# Reading a nanobody interface on a DUF600 family protein

The surface covered by this nanobody (VHH) spans a helix near the target's N-terminus and a neighbouring pair of strands. The target is a DUF600 family protein from Actinopolymorpha, possibly a single domain of it. Every structure and outcome here is computed, and none comes from a binding experiment.

Target sequence: MADQADLYQQIGQALVDELPEDGWESVKVTCYMVTVVTEFRGTLVRSGGEEDFTPPAATIYYPFKQLREETYEPGKGAWFTATFRMSATGSFSIDYDYDSKPDLRPEPLDETWFDDLETYPRDPELIPAWMPRPDR

Starting nanobody: QVQLVESGGGLVQAGGSLRLSCAASGSTISNLIMGWYRQAPGKQRELVAAIISSGYTYYADSVKGRFTLSRDNAKNTVYLQMNSLKPEDTAVYYCNVISFFNYWGQGTQVTVSS

In silico complex, binder last:
Amino acid sequence: MADQADLYQQIGQALVDELPEDGWESVKVTCYMVTVVTEFRGTLVRSGGEEDFTPPAATIYYPFKQLREETYEPGKGAWFTATFRMSATGSFSIDYDYDSKPDLRPEPLDETWFDDLETYPRDPELIPAWMPRPDR
Amino acid sequence: QVQLVESGGGLVQAGGSLRLSCAASGSTISNLIMGWYRQAPGKQRELVAAIISSGYTYYADSVKGRFTLSRDNAKNTVYLQMNSLKPEDTAVYYCNVISFFNYWGQGTQVTVSS
Repeated sequence: MADQADLYQQIGQALVDELPEDGWESVKVTCYMVTVVTEFRGTLVRSGGEEDFTPPAATIYYPFKQLREETYEPGKGAWFTATFRMSATGSFSIDYDYDSKPDLRPEPLDETWFDDLETYPRDPELIPAWMPRPDR
Repeated sequence: QVQLVESGGGLVQAGGSLRLSCAASGSTISNLIMGWYRQAPGKQRELVAAIISSGYTYYADSVKGRFTLSRDNAKNTVYLQMNSLKPEDTAVYYCNVISFFNYWGQGTQVTVSS
């Protein structure tokens, strides 16, 4: 099983393959994930400012899915949003948000949230209030 | 760009403890993903522990519960507290910024005798 450093490298390589050889300073990719419902949004910083960047979703999906599985915390759950950044000097950063509602459009069906909670259980006290729950 | 110096290795009996240090200079490490790797003779280098900007820590299954990674931003340093050491932990330990362009220092040798 790939460790987390290998997963960061896979994401970074996929981004480098889509970026210009030079002239960029940093790239940000935001991953919103609930079971198989996944969205990626990207921002590229160049000398003239920020611009939209279309992430290579098909290539980075499995590394992010693996990161979600690896960073599951019993009781707390799995994150819904991950923010990955890479600088032109090659530095990585990543942040996970376990509790805020992911900005998925359109809104996932209630069943999607139920399936995610079944796969990645949380203590009842740690289930966000906005999150749909199945009836008992 | 960032210079990293590992220290704190040595010879220790099984069940003992060591604290590794990784002092950084040339750049601030507080927002970087910092990792400790190890490489035993004839084996691939493996990630042992990592800490991200928020302070969340990752540990390999083989060390979980025994090793603790921490970061002191004021000293620009990360530490690996290694407890309940086993002979299988014998390796050269490397501190590194987890990044696209990996550069490795000399590391610090940890030897755990049975």

Numbering runs sequentially along each chain, not by an antibody scheme. Residues belong to the nanobody unless marked as the target's. Each step is compared with the reference, the best design so far.

## Step 1

Problem: What do Y58D in CDR2 and F100L in CDR3 do together?

Solution: By the model, the pair makes binding more likely, and both enter the reference. D58 hydrogen-bonds to target Q4, where tyrosine only packed. L100 keeps phenylalanine's contacts with target G12, Q13, V16, G90 and F92, including the backbone bond to G90. I33 and I98 gain backbone hydrogen bonds to target F92. Neither substitution can be credited alone.

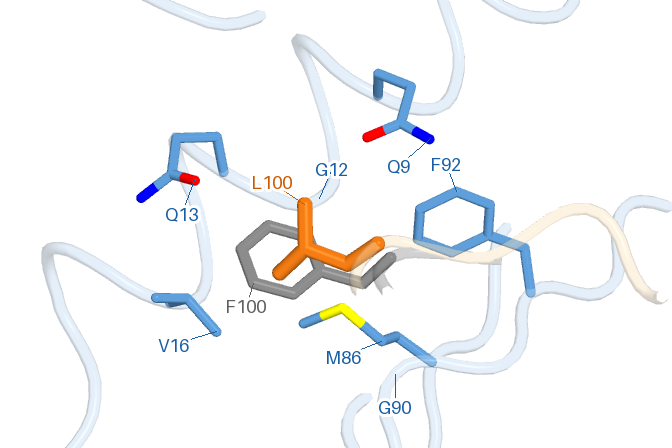
F100L, with the old side chain gray, the new one orange, and target residues including Q13, V16 and F92 blue. Dashes in these pictures mark polar contacts in a single prediction; the discussion ignores those that don't recur across predictions.

## Step 2

Problem: How does Y56W, a larger aromatic in CDR2, fare?

Solution: The predicted chance of binding is about the same, so Y56 stays. Tyrosine packs against target E73; tryptophan hydrogen-bonds to it and reaches target Q4 and T71. The extra contacts bring no evident benefit.

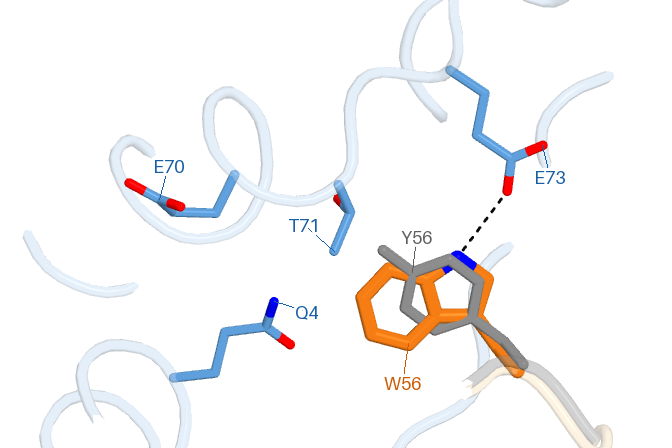
Y56W beside target Q4, T71 and E73.

## Step 3

Problem: What follows from L100Y in CDR3?

Solution: Binding becomes much less likely in the model, which finds no reliable placement for the nanobody. L100 stays, nestled between the target's helix and its F92. Phenylalanine also fits there, so tyrosine's hydroxyl may be too long or too polar for the site.

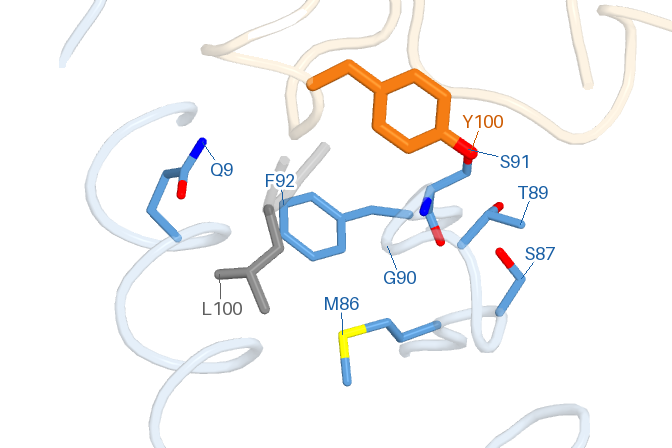
L100Y laid onto the earlier design's pose, near target M86, G90 and F92.

## Step 4

Problem: Does D58S, removing a CDR2 charge, matter?

Solution: The model finds binding about as likely as before, and D58 remains. Serine gives up the hydrogen bond to target Q4 and touches target M1 instead, suggesting that this bond is dispensable.

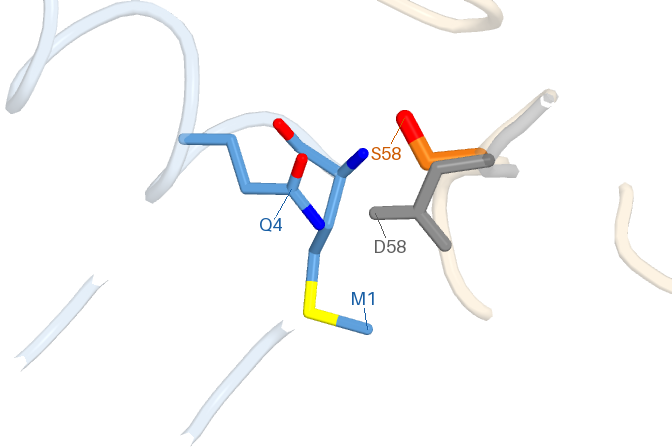
D58S with target M1 and Q4.

## Step 5

Problem: What happens when I52S in CDR2 accompanies L100F in CDR3?

Solution: This variant is far less likely to bind, by the model; its docking is uncertain and it is dropped. Serine removes much of the hydrocarbon that lay against target I94 and Y96. Since the starting design accommodates F100, I52S is the likelier cause, though it is not tested alone.

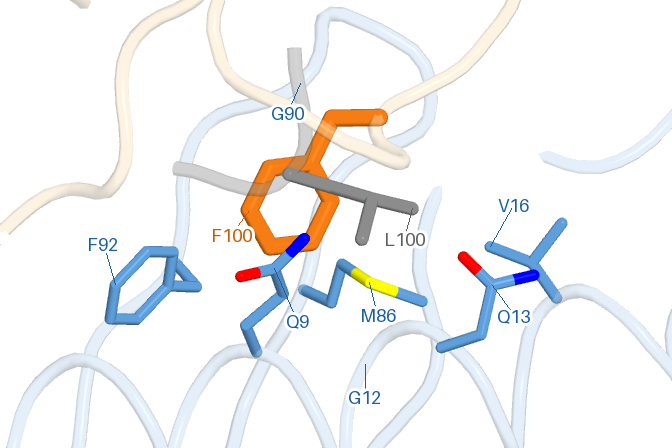
L100F among target Q13, V16, M86 and F92.

## Step 6

Problem: What is the effect of S99F in CDR3?

Solution: The modelled likelihood of binding falls sharply, with no dependable complex, so S99 stays. Serine's hydrogen bond with target Q9 involves backbone. A large ring plausibly crowds this close approach.

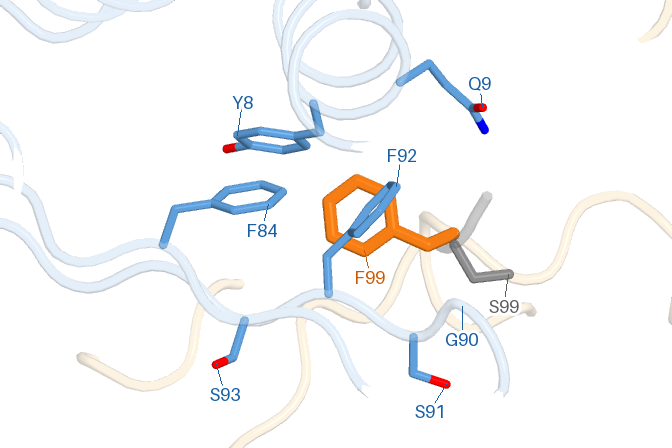
S99F laid onto the earlier design's pose, near target Y8, Q9 and S91.

## Step 7

Problem: How does L32F in CDR1 compare?

Solution: It is more likely to bind, by the model, and F32 joins the reference. Leucine only grazes target S91, F92 and S93, whereas phenylalanine rests against S91. A flat ring may cover this strand surface more fully.

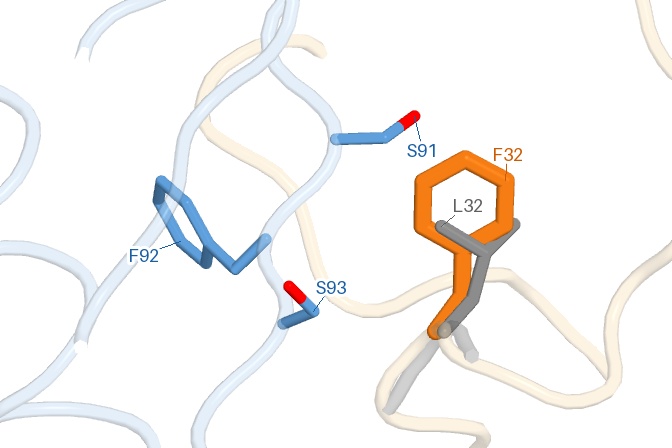
L32F beside target S91, F92 and S93.

## Step 8

Problem: What does I52F, another hydrophobic residue in CDR2, do?

Solution: The model rates binding much less likely and cannot settle on an arrangement. I52 is retained. Its contact with target I94 and Y96 seems to depend on a compact, branched shape as well as hydrophobicity.

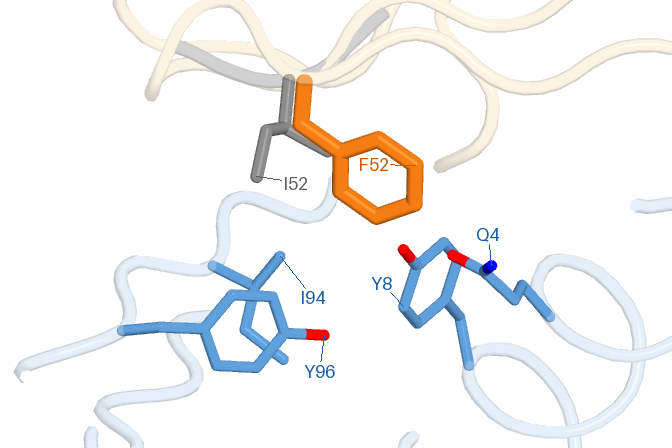
I52F laid onto the earlier design's pose, near target I94 and Y96.

## Step 9

Problem: What comes of I98Y in CDR3?

Solution: Binding is predicted to be more likely, and Y98 is carried forward. Isoleucine packs against target A5 and F92; tyrosine lies against target A5 and Y8, keeping the backbone bond to F92. Framework Y37 gains packing and a hydrogen bond with target D3, and F32 reaches target S87. Hydrogen bonds from S53 to target D95 and D58 to target Q4 disappear, as does V97's contact with target S91. The ring may seat the nanobody better against the helix.

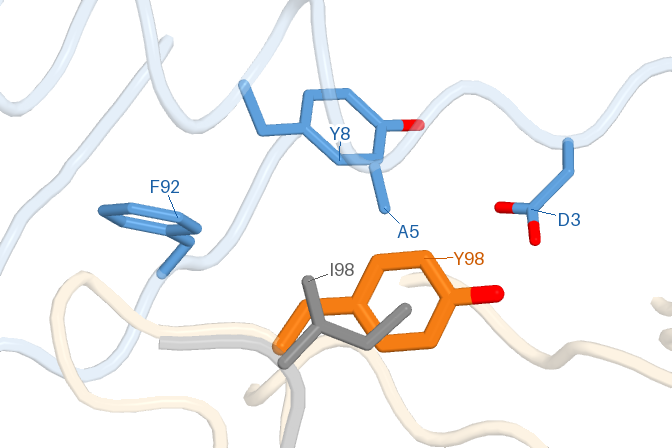
I98Y with target D3, A5, Y8 and F92.

## Step 10

Problem: How do Y59F in CDR2 and Y98H in CDR3 fare together?

Solution: They leave the nanobody far less likely to bind in the model, without a trustworthy pose, and neither is kept. Y59 only brushes target M1, while Y98 sits against target A5 and Y8. The smaller, more polar histidine is the natural suspect, but the effects are not separated.

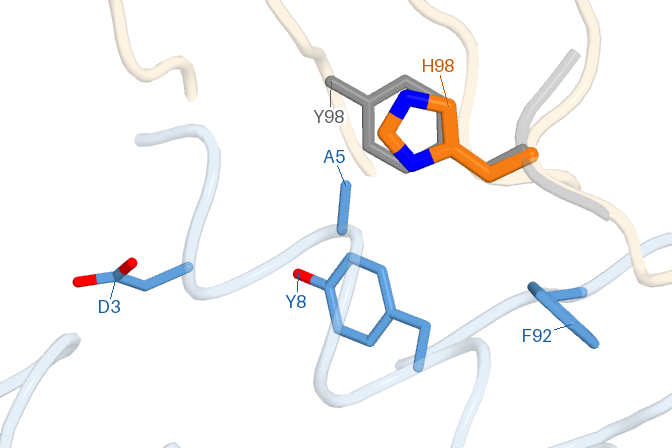
Y98H near target A5, Y8 and F92.

## Step 11

Problem: What does D58W in CDR2 change?

Solution: By the model, binding is much less likely, so D58 stays. Both side chains touch target M1, but F32 loses target S87, Y37 loses its packing on target D3, and Y56 loses a hydrogen bond to target E73. Tryptophan's bulk may shift the whole nanobody.

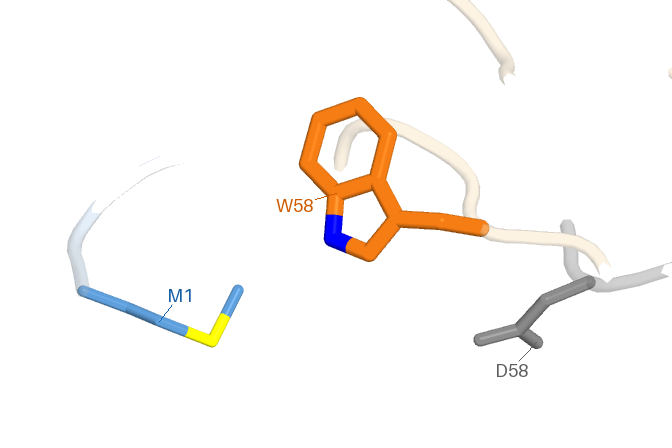
D58W next to target M1.

## Step 12

Problem: Does N31D, adding a charge to CDR1, make a difference?

Solution: The predicted likelihood of binding is essentially unchanged, and N31 remains. Either residue merely skims target F92 and S93, consistent with a tolerant position at the rim.

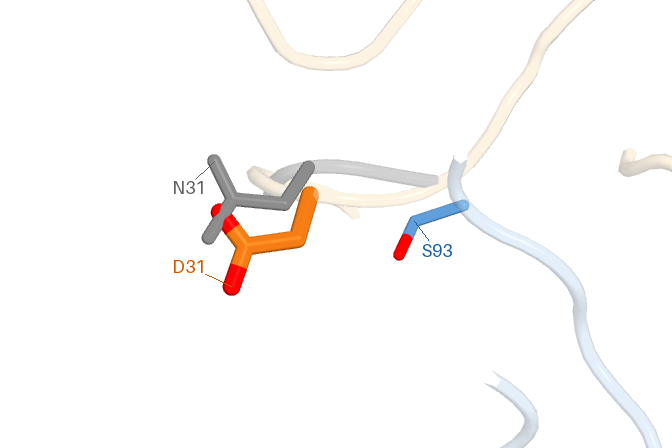
N31D near target S93.

## Step 13

Problem: How does S99F behave with F32 and Y98 present?

Solution: Again the model makes binding far less likely and offers no convincing placement. S99, which is kept, now touches target S91 as well as bonding to target Q9. Room between helix and strand appears limited in both backgrounds.

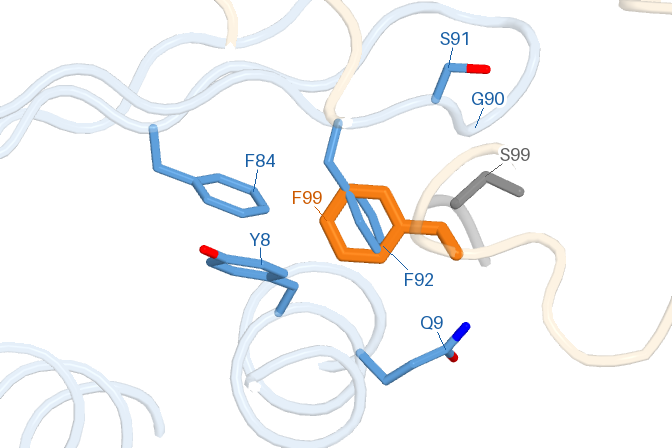
S99F laid onto the earlier design's pose, near target Q9, S91 and F92.

## Step 14

Problem: What results from N31D in CDR1 with Y98I in CDR3?

Solution: The pair is much less likely to bind, by the model, and is set aside. I98 packs on target F92 instead of A5 and Y8. Y37 and L47 lose target D3, although D58 regains its bond to target Q4. Because N31D alone is neutral, losing the tyrosine probably explains the drop.

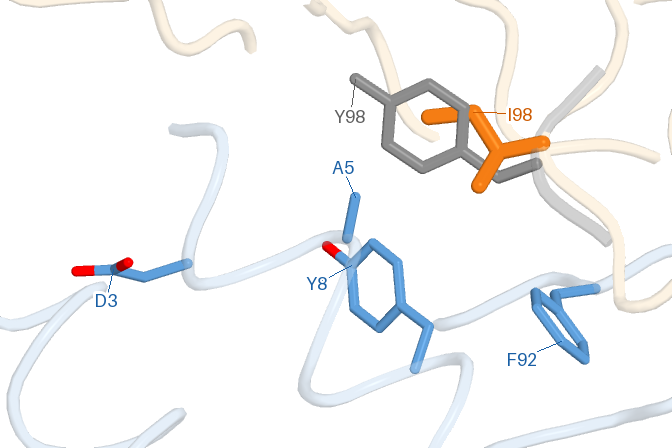
Y98I with target D3, A5, Y8 and F92.

## Step 15

Problem: What does L100I, a swap of isomers in CDR3, do?

Solution: Predicted binding becomes far less likely, and no clear docking emerges. L100 stays, contacting target G12, Q13, V16, M86 and F92. Unlike leucine and phenylalanine, isoleucine branches next to the backbone, which may hinder entry into this pocket.

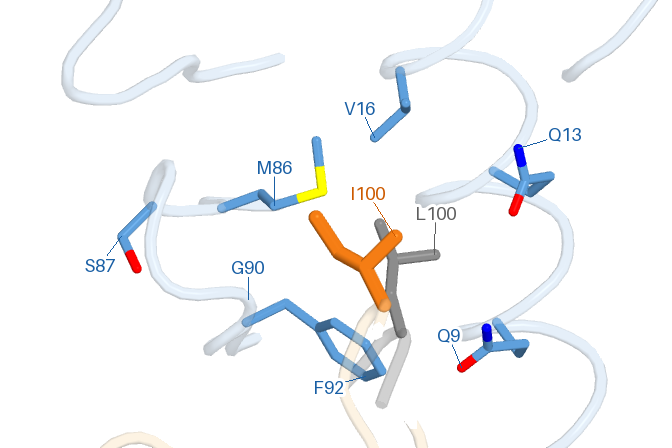
L100I laid onto the earlier design's pose, near target V16, M86 and F92.

## Step 16

Problem: What follows from Y56D in CDR2 plus F101L in CDR3?

Solution: The model judges binding much less likely and the pose unreliable; both are discarded. Aspartate puts a negative charge where tyrosine hydrogen-bonded to acidic target E73. Leucine removes the ring covering target T89 and G90. Either could be responsible.

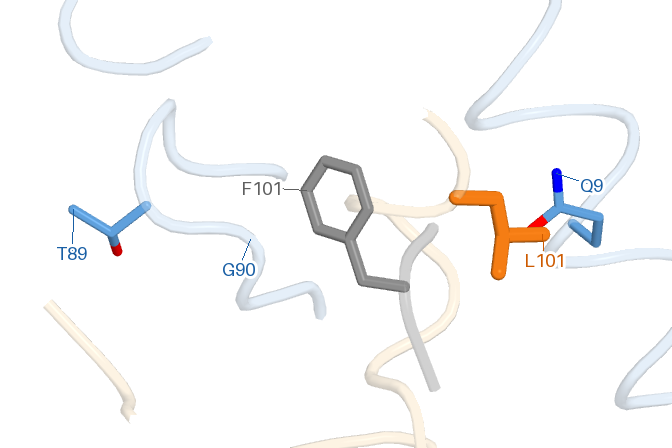
F101L near target Q9, T89 and G90.

## Step 17

Problem: How do F32Y in CDR1 and I52N in CDR2 compare with the reference?

Solution: Together they are far less likely to bind, by the model, and neither is adopted. Y32 keeps target S87 and S91 and adds F92 and S93. Polar N52, however, holds no lasting contact where isoleucine met target I94 and Y96, and Y56 loses its bond to target E73. This points toward I52N without isolating it.

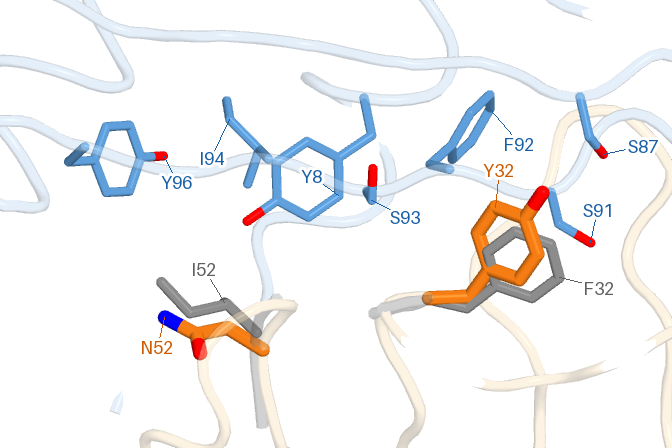
F32Y and I52N with target S87, S91, I94 and Y96.

## Step 18

Problem: What is the effect of A50L in CDR2?

Solution: Binding is much less likely according to the model, so A50 stays. Leucine packs against target M1, which alanine hardly reaches, and S53 regains its bond to target D95. Yet F32 loses target S87, and Y37 loses target D3. As with D58W, bulk near the target's N-terminus may displace more useful contacts.

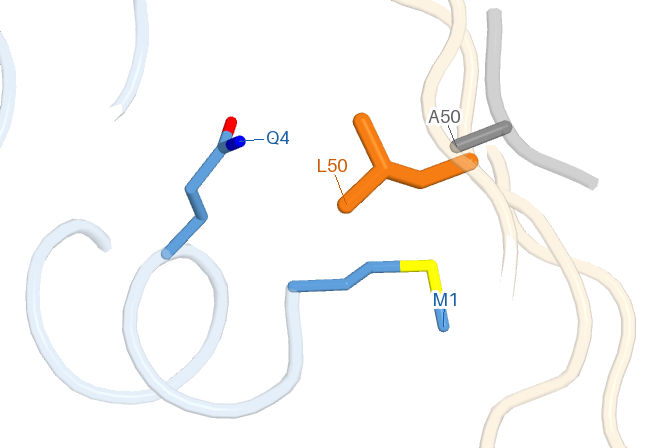
A50L beside target M1 and Q4.

## The resulting design

The best design is the reference from step 9, carrying L32F, Y58D, I98Y and F100L. By the model, it is far more likely to bind than the start, though confidence in its interface is only moderate.

Final nanobody: QVQLVESGGGLVQAGGSLRLSCAASGSTISNFIMGWYRQAPGKQRELVAAIISSGYTDYADSVKGRFTLSRDNAKNTVYLQMNSLKPEDTAVYYCNVYSLFNYWGQGTQVTVSS

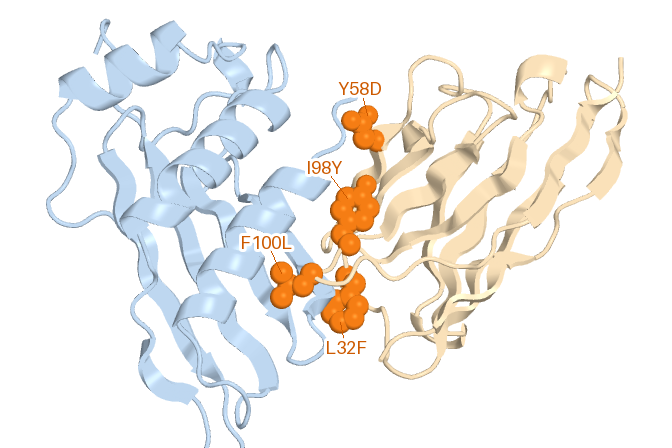
The whole final complex, with the target pale blue, the nanobody pale orange, and side chains that differ from the start as orange spheres.

## What this target wants

The predictions favor a nanobody that grips the helix while making backbone hydrogen bonds along the strand edge: I33 and Y98 to target F92, L100 to target G90, and S53 to target I94.

In CDR3, they favor tyrosine at 98 against target A5 and Y8, a small serine at 99, and leucine at 100 between helix and strands. Elsewhere, they favor phenylalanine at 32 over target S87 and S91, and compact, hydrophobic isoleucine at 52 against target I94 and Y96. Y37 bonds to target D3, Y56 to target E73, and F101 covers target T89 and G90, though their individual importance is not established. Aspartate at 31, tryptophan at 56 and serine at 58 appear tolerated.

The predictions disfavor phenylalanine at 52 or 99, tyrosine or isoleucine at 100, leucine at 50 and tryptophan at 58. Polar residues at 52 also look unfavorable, although that evidence comes only from paired substitutions.